Biochemist: A leucine on the target lies against both the first and third helices of our starting minibinder. That target is RuvA from Eubacteriales, a subunit of the Holliday junction branch migration complex.

Target: MFEYMIGQVVDKKKDYIVLLVNNIAYKVFTSKETMESDIYDGEVKIYMNLVVREDDMSLYGFANRYELDFFSLITTVNGVGPKTAIGILSEQKVIDLQKAIVTNDEKALMKAHGIGKKTAQRIILELKDKVSKGSEFEDIASVVSVGSNLNEAIEALCSLGYNKYEITSIAKGLDETMEVEDLIKELLKRLSK

Starting binder: DEDEEARIDLLLALALLFAKFKRQLRALLKMGDKEESMEEARSIYKAYKKSVKKIFKRFNEDDEELLEKFEEKLEEFYKKFQKAVRSR

Computed backbone of the complex, before any changes:
Amino acid sequence: MFEYMIGQVVDKKKDYIVLLVNNIAYKVFTSKETMESDIYDGEVKIYMNLVVREDDMSLYGFANRYELDFFSLITTVNGVGPKTAIGILSEQKVIDLQKAIVTNDEKALMKAHGIGKKTAQRIILELKDKVSKGSEFEDIASVVSVGSNLNEAIEALCSLGYNKYEITSIAKGLDETMEVEDLIKELLKRLSK
Amino acid sequence: DEDEEARIDLLLALALLFAKFKRQLRALLKMGDKEESMEEARSIYKAYKKSVKKIFKRFNEDDEELLEKFEEKLEEFYKKFQKAVRSR
């Protein structure tokens, strides 16, 4: 329903801000990072997610789009409600949470109040592929999920500006036990064809 | 065939150089002091820019346009590093 609101923060509570927009004061639940980020800029832009339940209507908002996107993503997991998601986002940065998901680090996710082992496992199971496929988070996945010589060779060629998808396609059938230098040389030969 | 092999060896040397350059700058992002990180990165950038020229000389490559392309790629990553440090 709402993409964002532009207004002035006129009050701050423990877990929500009061955002004044055209003489309407909205109660906006948010993360600690958002509460601390833009309080003194006069007008602020807050990305919104309206959560509607049978007997509740609550507005959740964040100064950063990537926090909203992660909030929206993690609340799709059974056992993770909006308030639990706020707790998660207030304990750790989005980048660290994404790292925990792609590395199967259940303990890191359990740092948030209300996240037990089963819920942490469910978060990892349901979100790992989605987090790994995001272009913003690709560097985390490549660092953690693969330590092979082939991946080092691909990264080296990407550093020169070669297209990652083209290199990955050309690398099919390559002996991954080869030394990094030999892999780069073979990939370059395939690319020159 | 010899020309193709020589070009591949040149590109191999550059790929390894750029990978090392990126690794060193990434290590500096983990350091806490912004100003010290920026100064050290500047020194590293200058050294690697010289190394690109040395590699071209070693392989008897005098294509000035190709040299400029790789110098631009080095500078592009250096500028991304600077932006990353400033946004912390």

Structural biologist: That leucine is L160. Residues numbered above 88 are the target's, and lower ones are the binder's unless I say otherwise. Every structure and binding effect here is computed, not measured.

Biochemist: The first step makes L29→Y in helix 1 and S87→N in helix 3. Neither original residue holds a steady target contact.

Structural biologist: Predicted binding is stronger, and this becomes the working design. Y29 rests on V144, while N87 forms backbone hydrogen bonds with the target's R65 and Y66. Either could help by extending the interface.

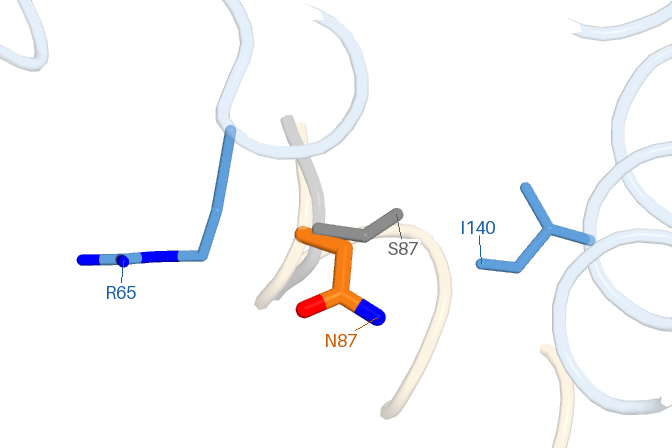
S87→N near the target's R65 and I140, with the old side chain gray, the new one orange and target residues blue. Each close-up shows one of several predicted models, with close polar atoms joined by dashes; the text follows the consensus of the predictions, so the two can differ.

Biochemist: Next come L11→F and F81→L. L11 lies against L160 and L188, and F81 grazes V143.

Structural biologist: Predicted affinity falls sharply, so we keep neither. F11 additionally reaches Y162 and L81 meets V143, but A15 and F18 lose L160. The ring may push its neighbors off that leucine.

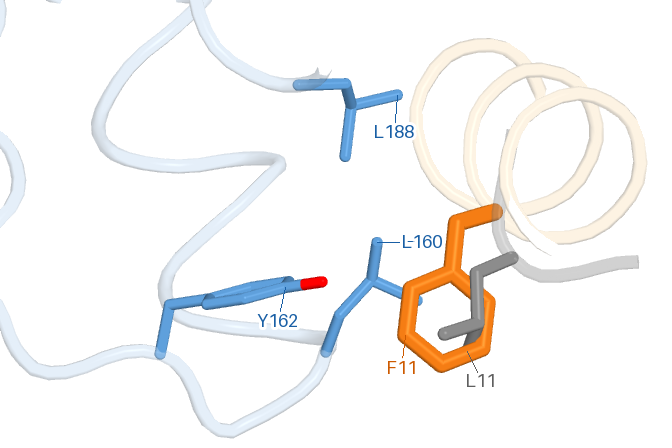
L11→F with target residues L160, Y162 and L188.

Biochemist: What about F81→G with A84→L? Both original residues touch V143, F81 only lightly.

Structural biologist: The pair comes out behind in the prediction and is dropped. The binder shifts, G81 has no steady contact, and L84 merely brushes F137. Losing the cover over V143 is a plausible cost.

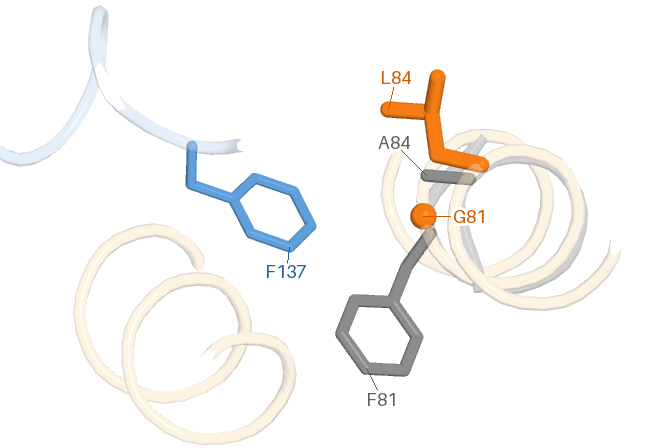
A84→L and F81→G, with target residue F137.

Biochemist: Then L12→V and R23→Y, both in helix 1. L12 covers I184, K185 and L188, and R23 forms a salt bridge with E152.

Structural biologist: This variant is predicted to bind more weakly and is set aside. The pose moves, V12 picks up E181 but misses L188, and Y23 finds no lasting partner. Both the shorter reach and the missing charge could matter.

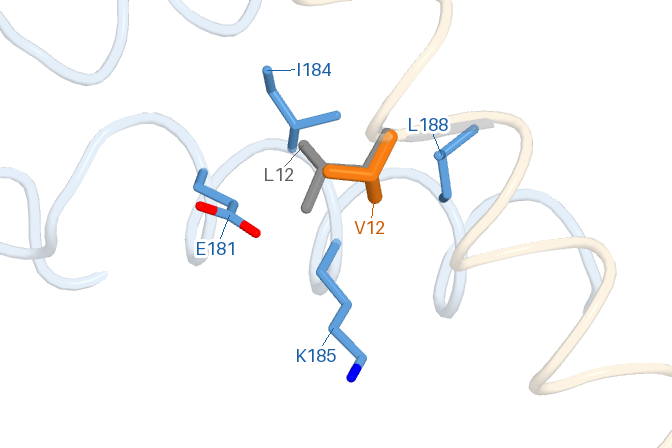
L12→V with target residues E181, I184, K185 and L188.

Biochemist: How do N87→W and R88→Y fare? N87 has those backbone bonds, and the backbone of R88 bonds to the target's Y47.

Structural biologist: They are predicted to be neutral, so the working design stays. W87 settles on I140, and Y88 skims the target's Y66. New packing may offset the lost hydrogen bonds.

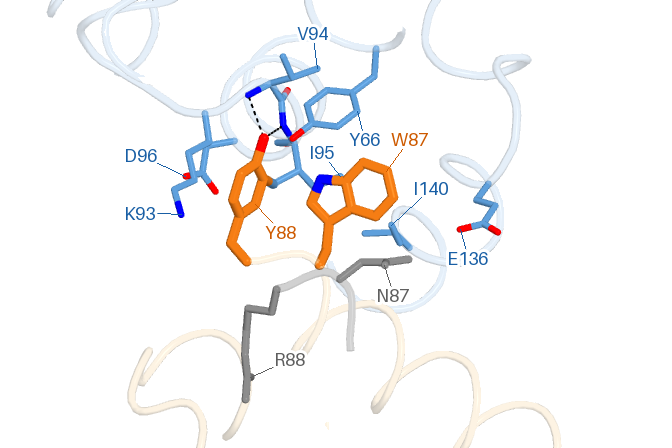
N87→W and R88→Y, with target residues including Y66, E136 and I140.

Biochemist: Now L12→Y, at the position over I184, K185 and L188, with L66→Y in helix 3, where the leucine has no steady contact.

Structural biologist: Predicted affinity rises, and both are carried forward. Y12 keeps the same partners, presumably with a broader surface. The binder's Y66 hydrogen-bonds to the backbone of L160, which a leucine side chain cannot do. R23 also gains a hydrogen bond to N149, so the credit is hard to assign.

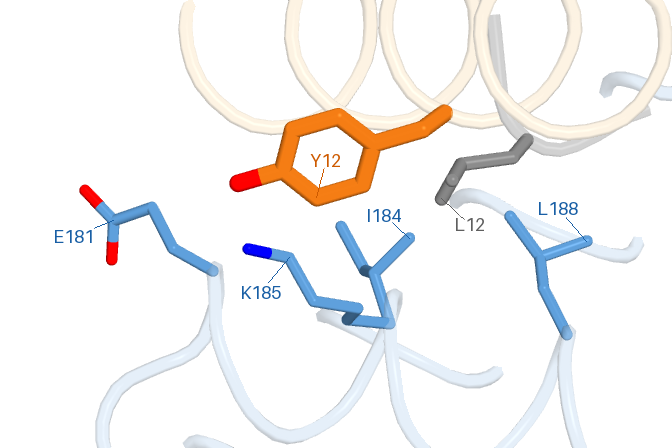
L12→Y with target residues E181, I184, K185 and L188.

Biochemist: Take A15→M with N87→W. A15 nestles among A156, L160 and I184, and N87 now leans on I140.

Structural biologist: The pair is predicted to be strongly deleterious and is discarded. No reliable bound structure emerges. Since W87 is tolerated in an earlier step, I suspect methionine overfills the space around position 15.

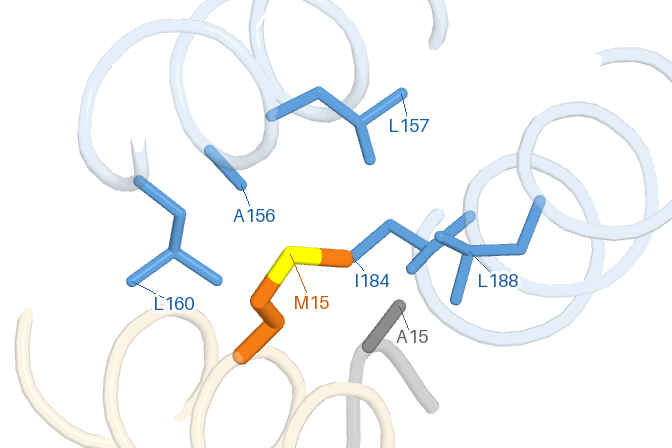
A15→M with target residues including A156, L160 and I184.

Biochemist: And L14→W with R23→W? L14 touches L160, while R23 pairs with E152, bonds to N149 and lies against V180.

Structural biologist: Predicted binding is far weaker, and we keep neither. The placement is too uncertain to read contacts from. Either bulky ring might crowd the interface, and tryptophan cannot replace arginine's charge.

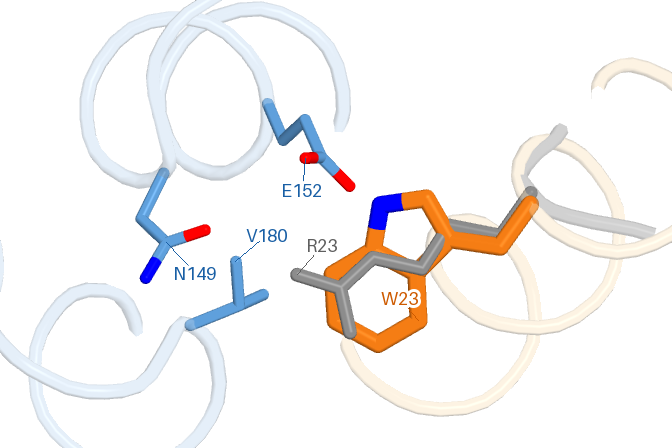
R23→W with target residues N149, E152 and V180.

Biochemist: In helix 3 we have F77→Y and A84→I. Both original residues contact V143, and A84 also meets I140.

Structural biologist: These come out behind in the prediction and are not retained. Y77 bonds to the backbone of S142, and I84 adds D139 and the target's Y66. However, the bonds from R23 to N149 and from the binder's Y66 to L160 disappear. Local gains may disturb the fit elsewhere.

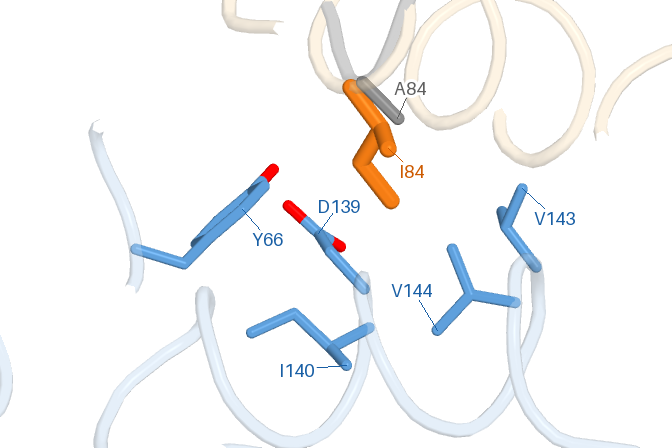
A84→I with target residues Y66, D139, I140, V143 and V144.

Biochemist: What of L14→I and F70→N? Both original residues sit on L160, with F70 also covering S159.

Structural biologist: Predicted affinity is essentially unchanged, as is the working design. I14 still touches L160, and N70 hydrogen-bonds to S159. Those polar contacts may compensate for losing the ring and the binder's Y66 bond to L160.

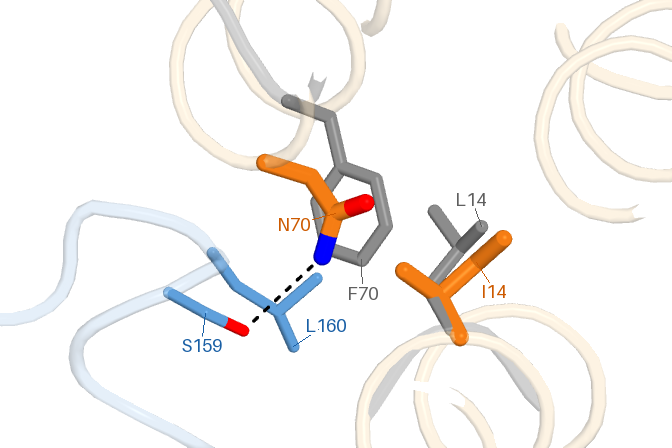
F70→N and L14→I with target residues S159 and L160.

Biochemist: Next, A15→W and F18→L. A15 faces A156, L160 and I184, and F18 rests on S159.

Structural biologist: The variant is predicted to bind much more weakly and is dropped. Its position on the target is unresolved. Crowding by tryptophan would fit the methionine result, though L18 may contribute.

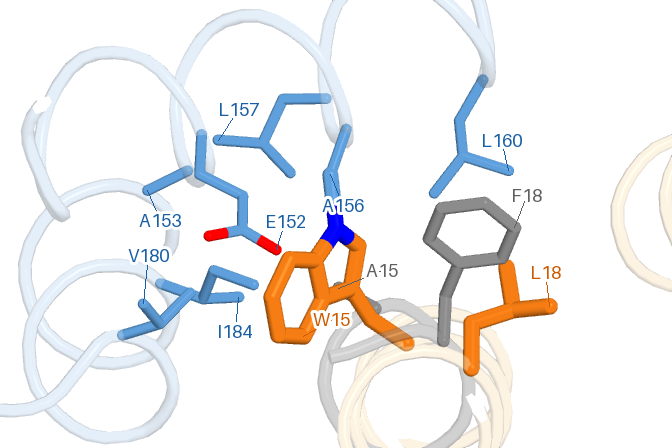
A15→W and F18→L, with target residues including A156, L160 and I184.

Biochemist: Then L11→A with F81→H. L11 spans L160 and L188, while F81 just reaches V143.

Structural biologist: Predicted affinity falls steeply, so neither stays. A11 retains only L188, H81 meets V143, and R23 loses several contacts. Leucine may be the size that suits position 11, since both larger and smaller replacements accompany predicted losses. But F81 changes each time too.

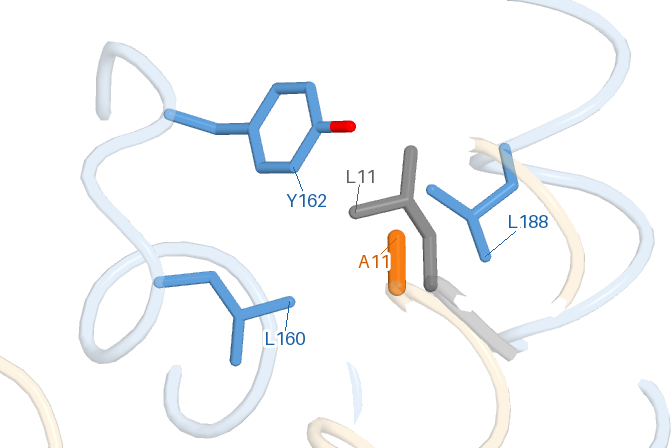
L11→A with target residues L160, Y162 and L188.

Biochemist: Consider A15→I with A19→L. A15 is in its nonpolar niche, and A19 lightly touches A156, V180 and I184.

Structural biologist: They come out far behind in the prediction, without a dependable pose, and are discarded. These alanines lie a turn apart on the same face, so enlarging them probably holds helix 1 off the target.

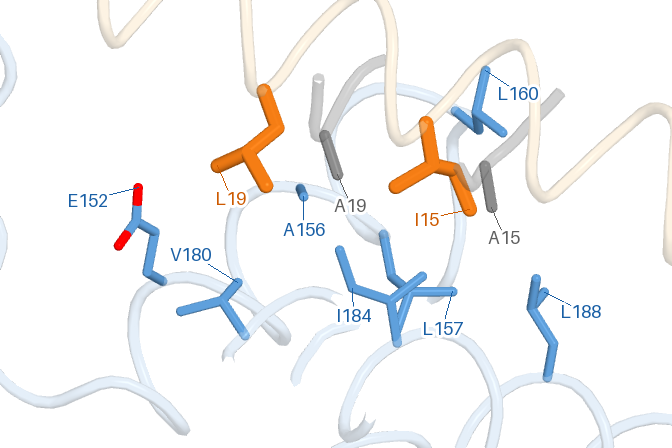
A15→I and A19→L, with target residues including A156, L160, V180 and I184.

Biochemist: How about I8→F and R26→Q? I8 currently touches S192. R26 bonds to the backbone of S142 and V143 and forms a salt bridge with E155.

Structural biologist: This variant is predicted to bind more tightly and becomes the working design. F8 lies across K185, L188 and K189, where the lysines' carbon chains can support a ring. Q26 keeps the S142 bond and packs against V143 and V146. The added packing may outweigh the lost salt bridge, though neither substitution is tested alone.

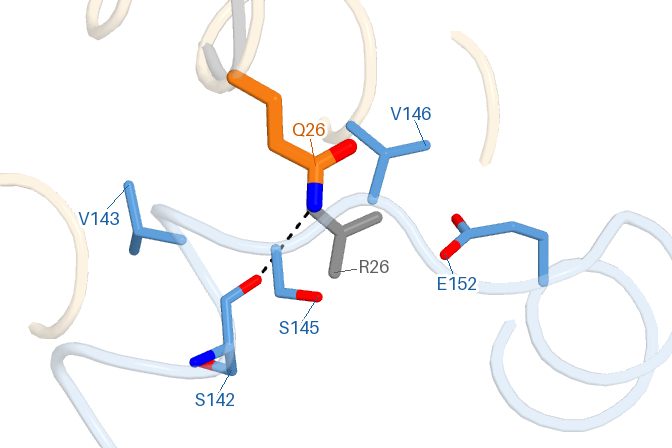
R26→Q with target residues S142, V143, S145, V146 and E152.

Biochemist: Now L16→F and F18→M, whose original side chains touch E181 and S159, respectively.

Structural biologist: Predicted binding is weaker, and we pass on both. Each keeps its partner, but Y12 trades L188 for E181, and the binder's Y66 stops packing against L160. Those indirect losses may be responsible.

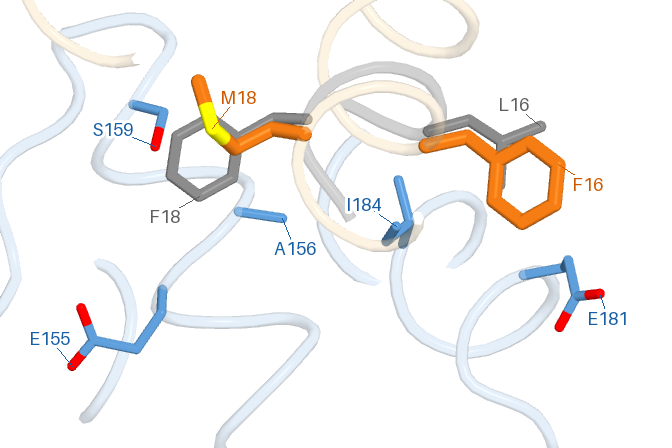
F18→M and L16→F, with target residues including S159 and E181.

Biochemist: What happens with K22→R and S51→N? K22 forms salt bridges with E152 and E155, while S51, in helix 2, has no steady target contact.

Structural biologist: The prediction shows little difference, and the working design stands. R22 pairs with E152 and lies against E155, while R23 loses its salt bridge. N51 also stays clear of the target. Either positive side chain seems acceptable at 22.

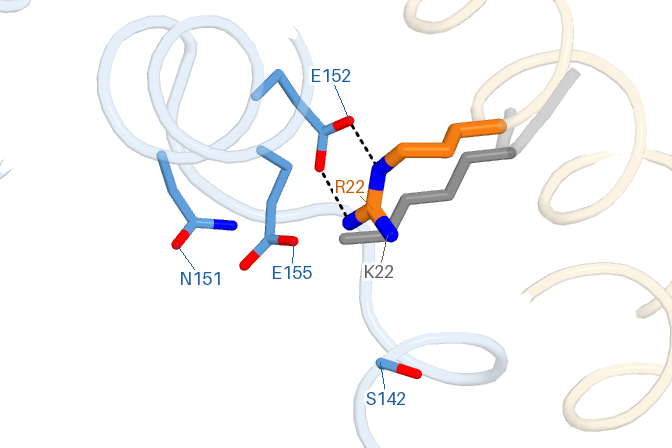
K22→R with target residues S142, N151, E152 and E155.

Biochemist: And A19→G with F77→Y? A19 grazes A156, V180 and I184, and F77 sits on V143.

Structural biologist: The pair is predicted to be highly deleterious and is not kept. No trustworthy complex emerges. Y77 allows a bound pose in an earlier step, so suspicion falls on glycine, which removes a methyl group and tends to destabilize helices.

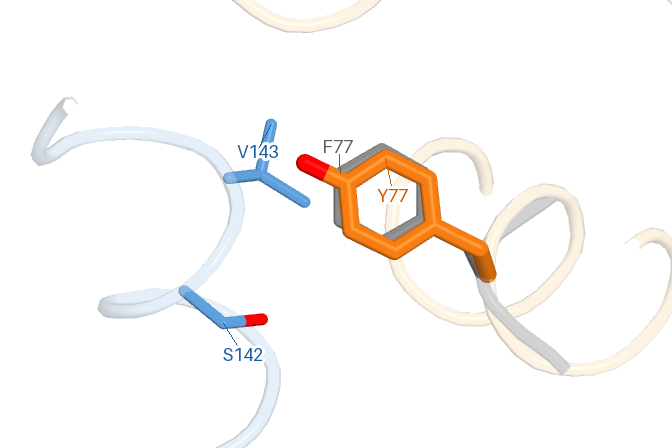
F77→Y with target residues S142 and V143.

Biochemist: Which design is best overall?

Structural biologist: The one carrying I8→F, L12→Y, R26→Q, L29→Y, L66→Y and S87→N. It comes out far ahead of the start in the prediction, with a confidently modelled interface.

Final binder: DEDEEARFDLLYALALLFAKFKRQLQALYKMGDKEESMEEARSIYKAYKKSVKKIFKRFNEDDEEYLEKFEEKLEEFYKKFQKAVRNR

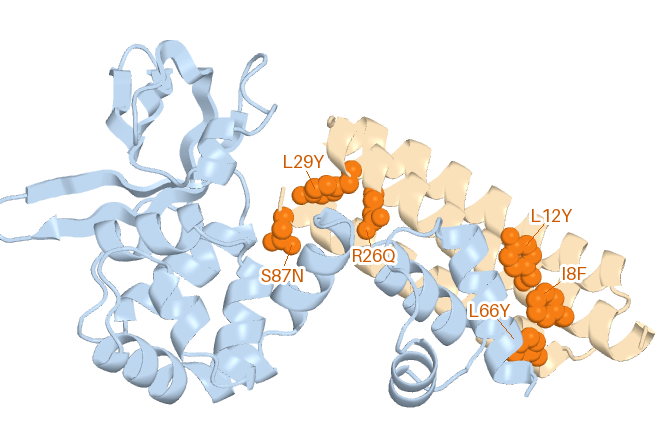
The final complex, with the target pale blue, the binder pale orange and side chains that differ from the start as orange spheres.

Biochemist: So what does this target want from a binder?

Structural biologist: The predictions favor a close nonpolar fit between helix 1 and the patch formed by A156, L160, I184 and L188. That means leucine at 11, leucine or isoleucine at 14, alanines at 15 and 19, and aromatic rings at 8 and 12 over K185 and L188. Positive charges at 22 and 23 suit the acidic E152 and E155, and tyrosine at binder position 66 reaches the backbone of L160.

The stretch from I140 to V146 offers another nonpolar surface, covered by Q26, Y29, F77, F81 and A84, with Q26 also bonding to its backbone. Positions 70 and 87 appear more forgiving.

Above all, the predictions argue against enlarging A15. They also disfavor resizing L11 or A19, putting a ring at 23, replacing F18 or F81, and adding bulk at 84. Because substitutions always come in pairs, each of these preferences remains an inference.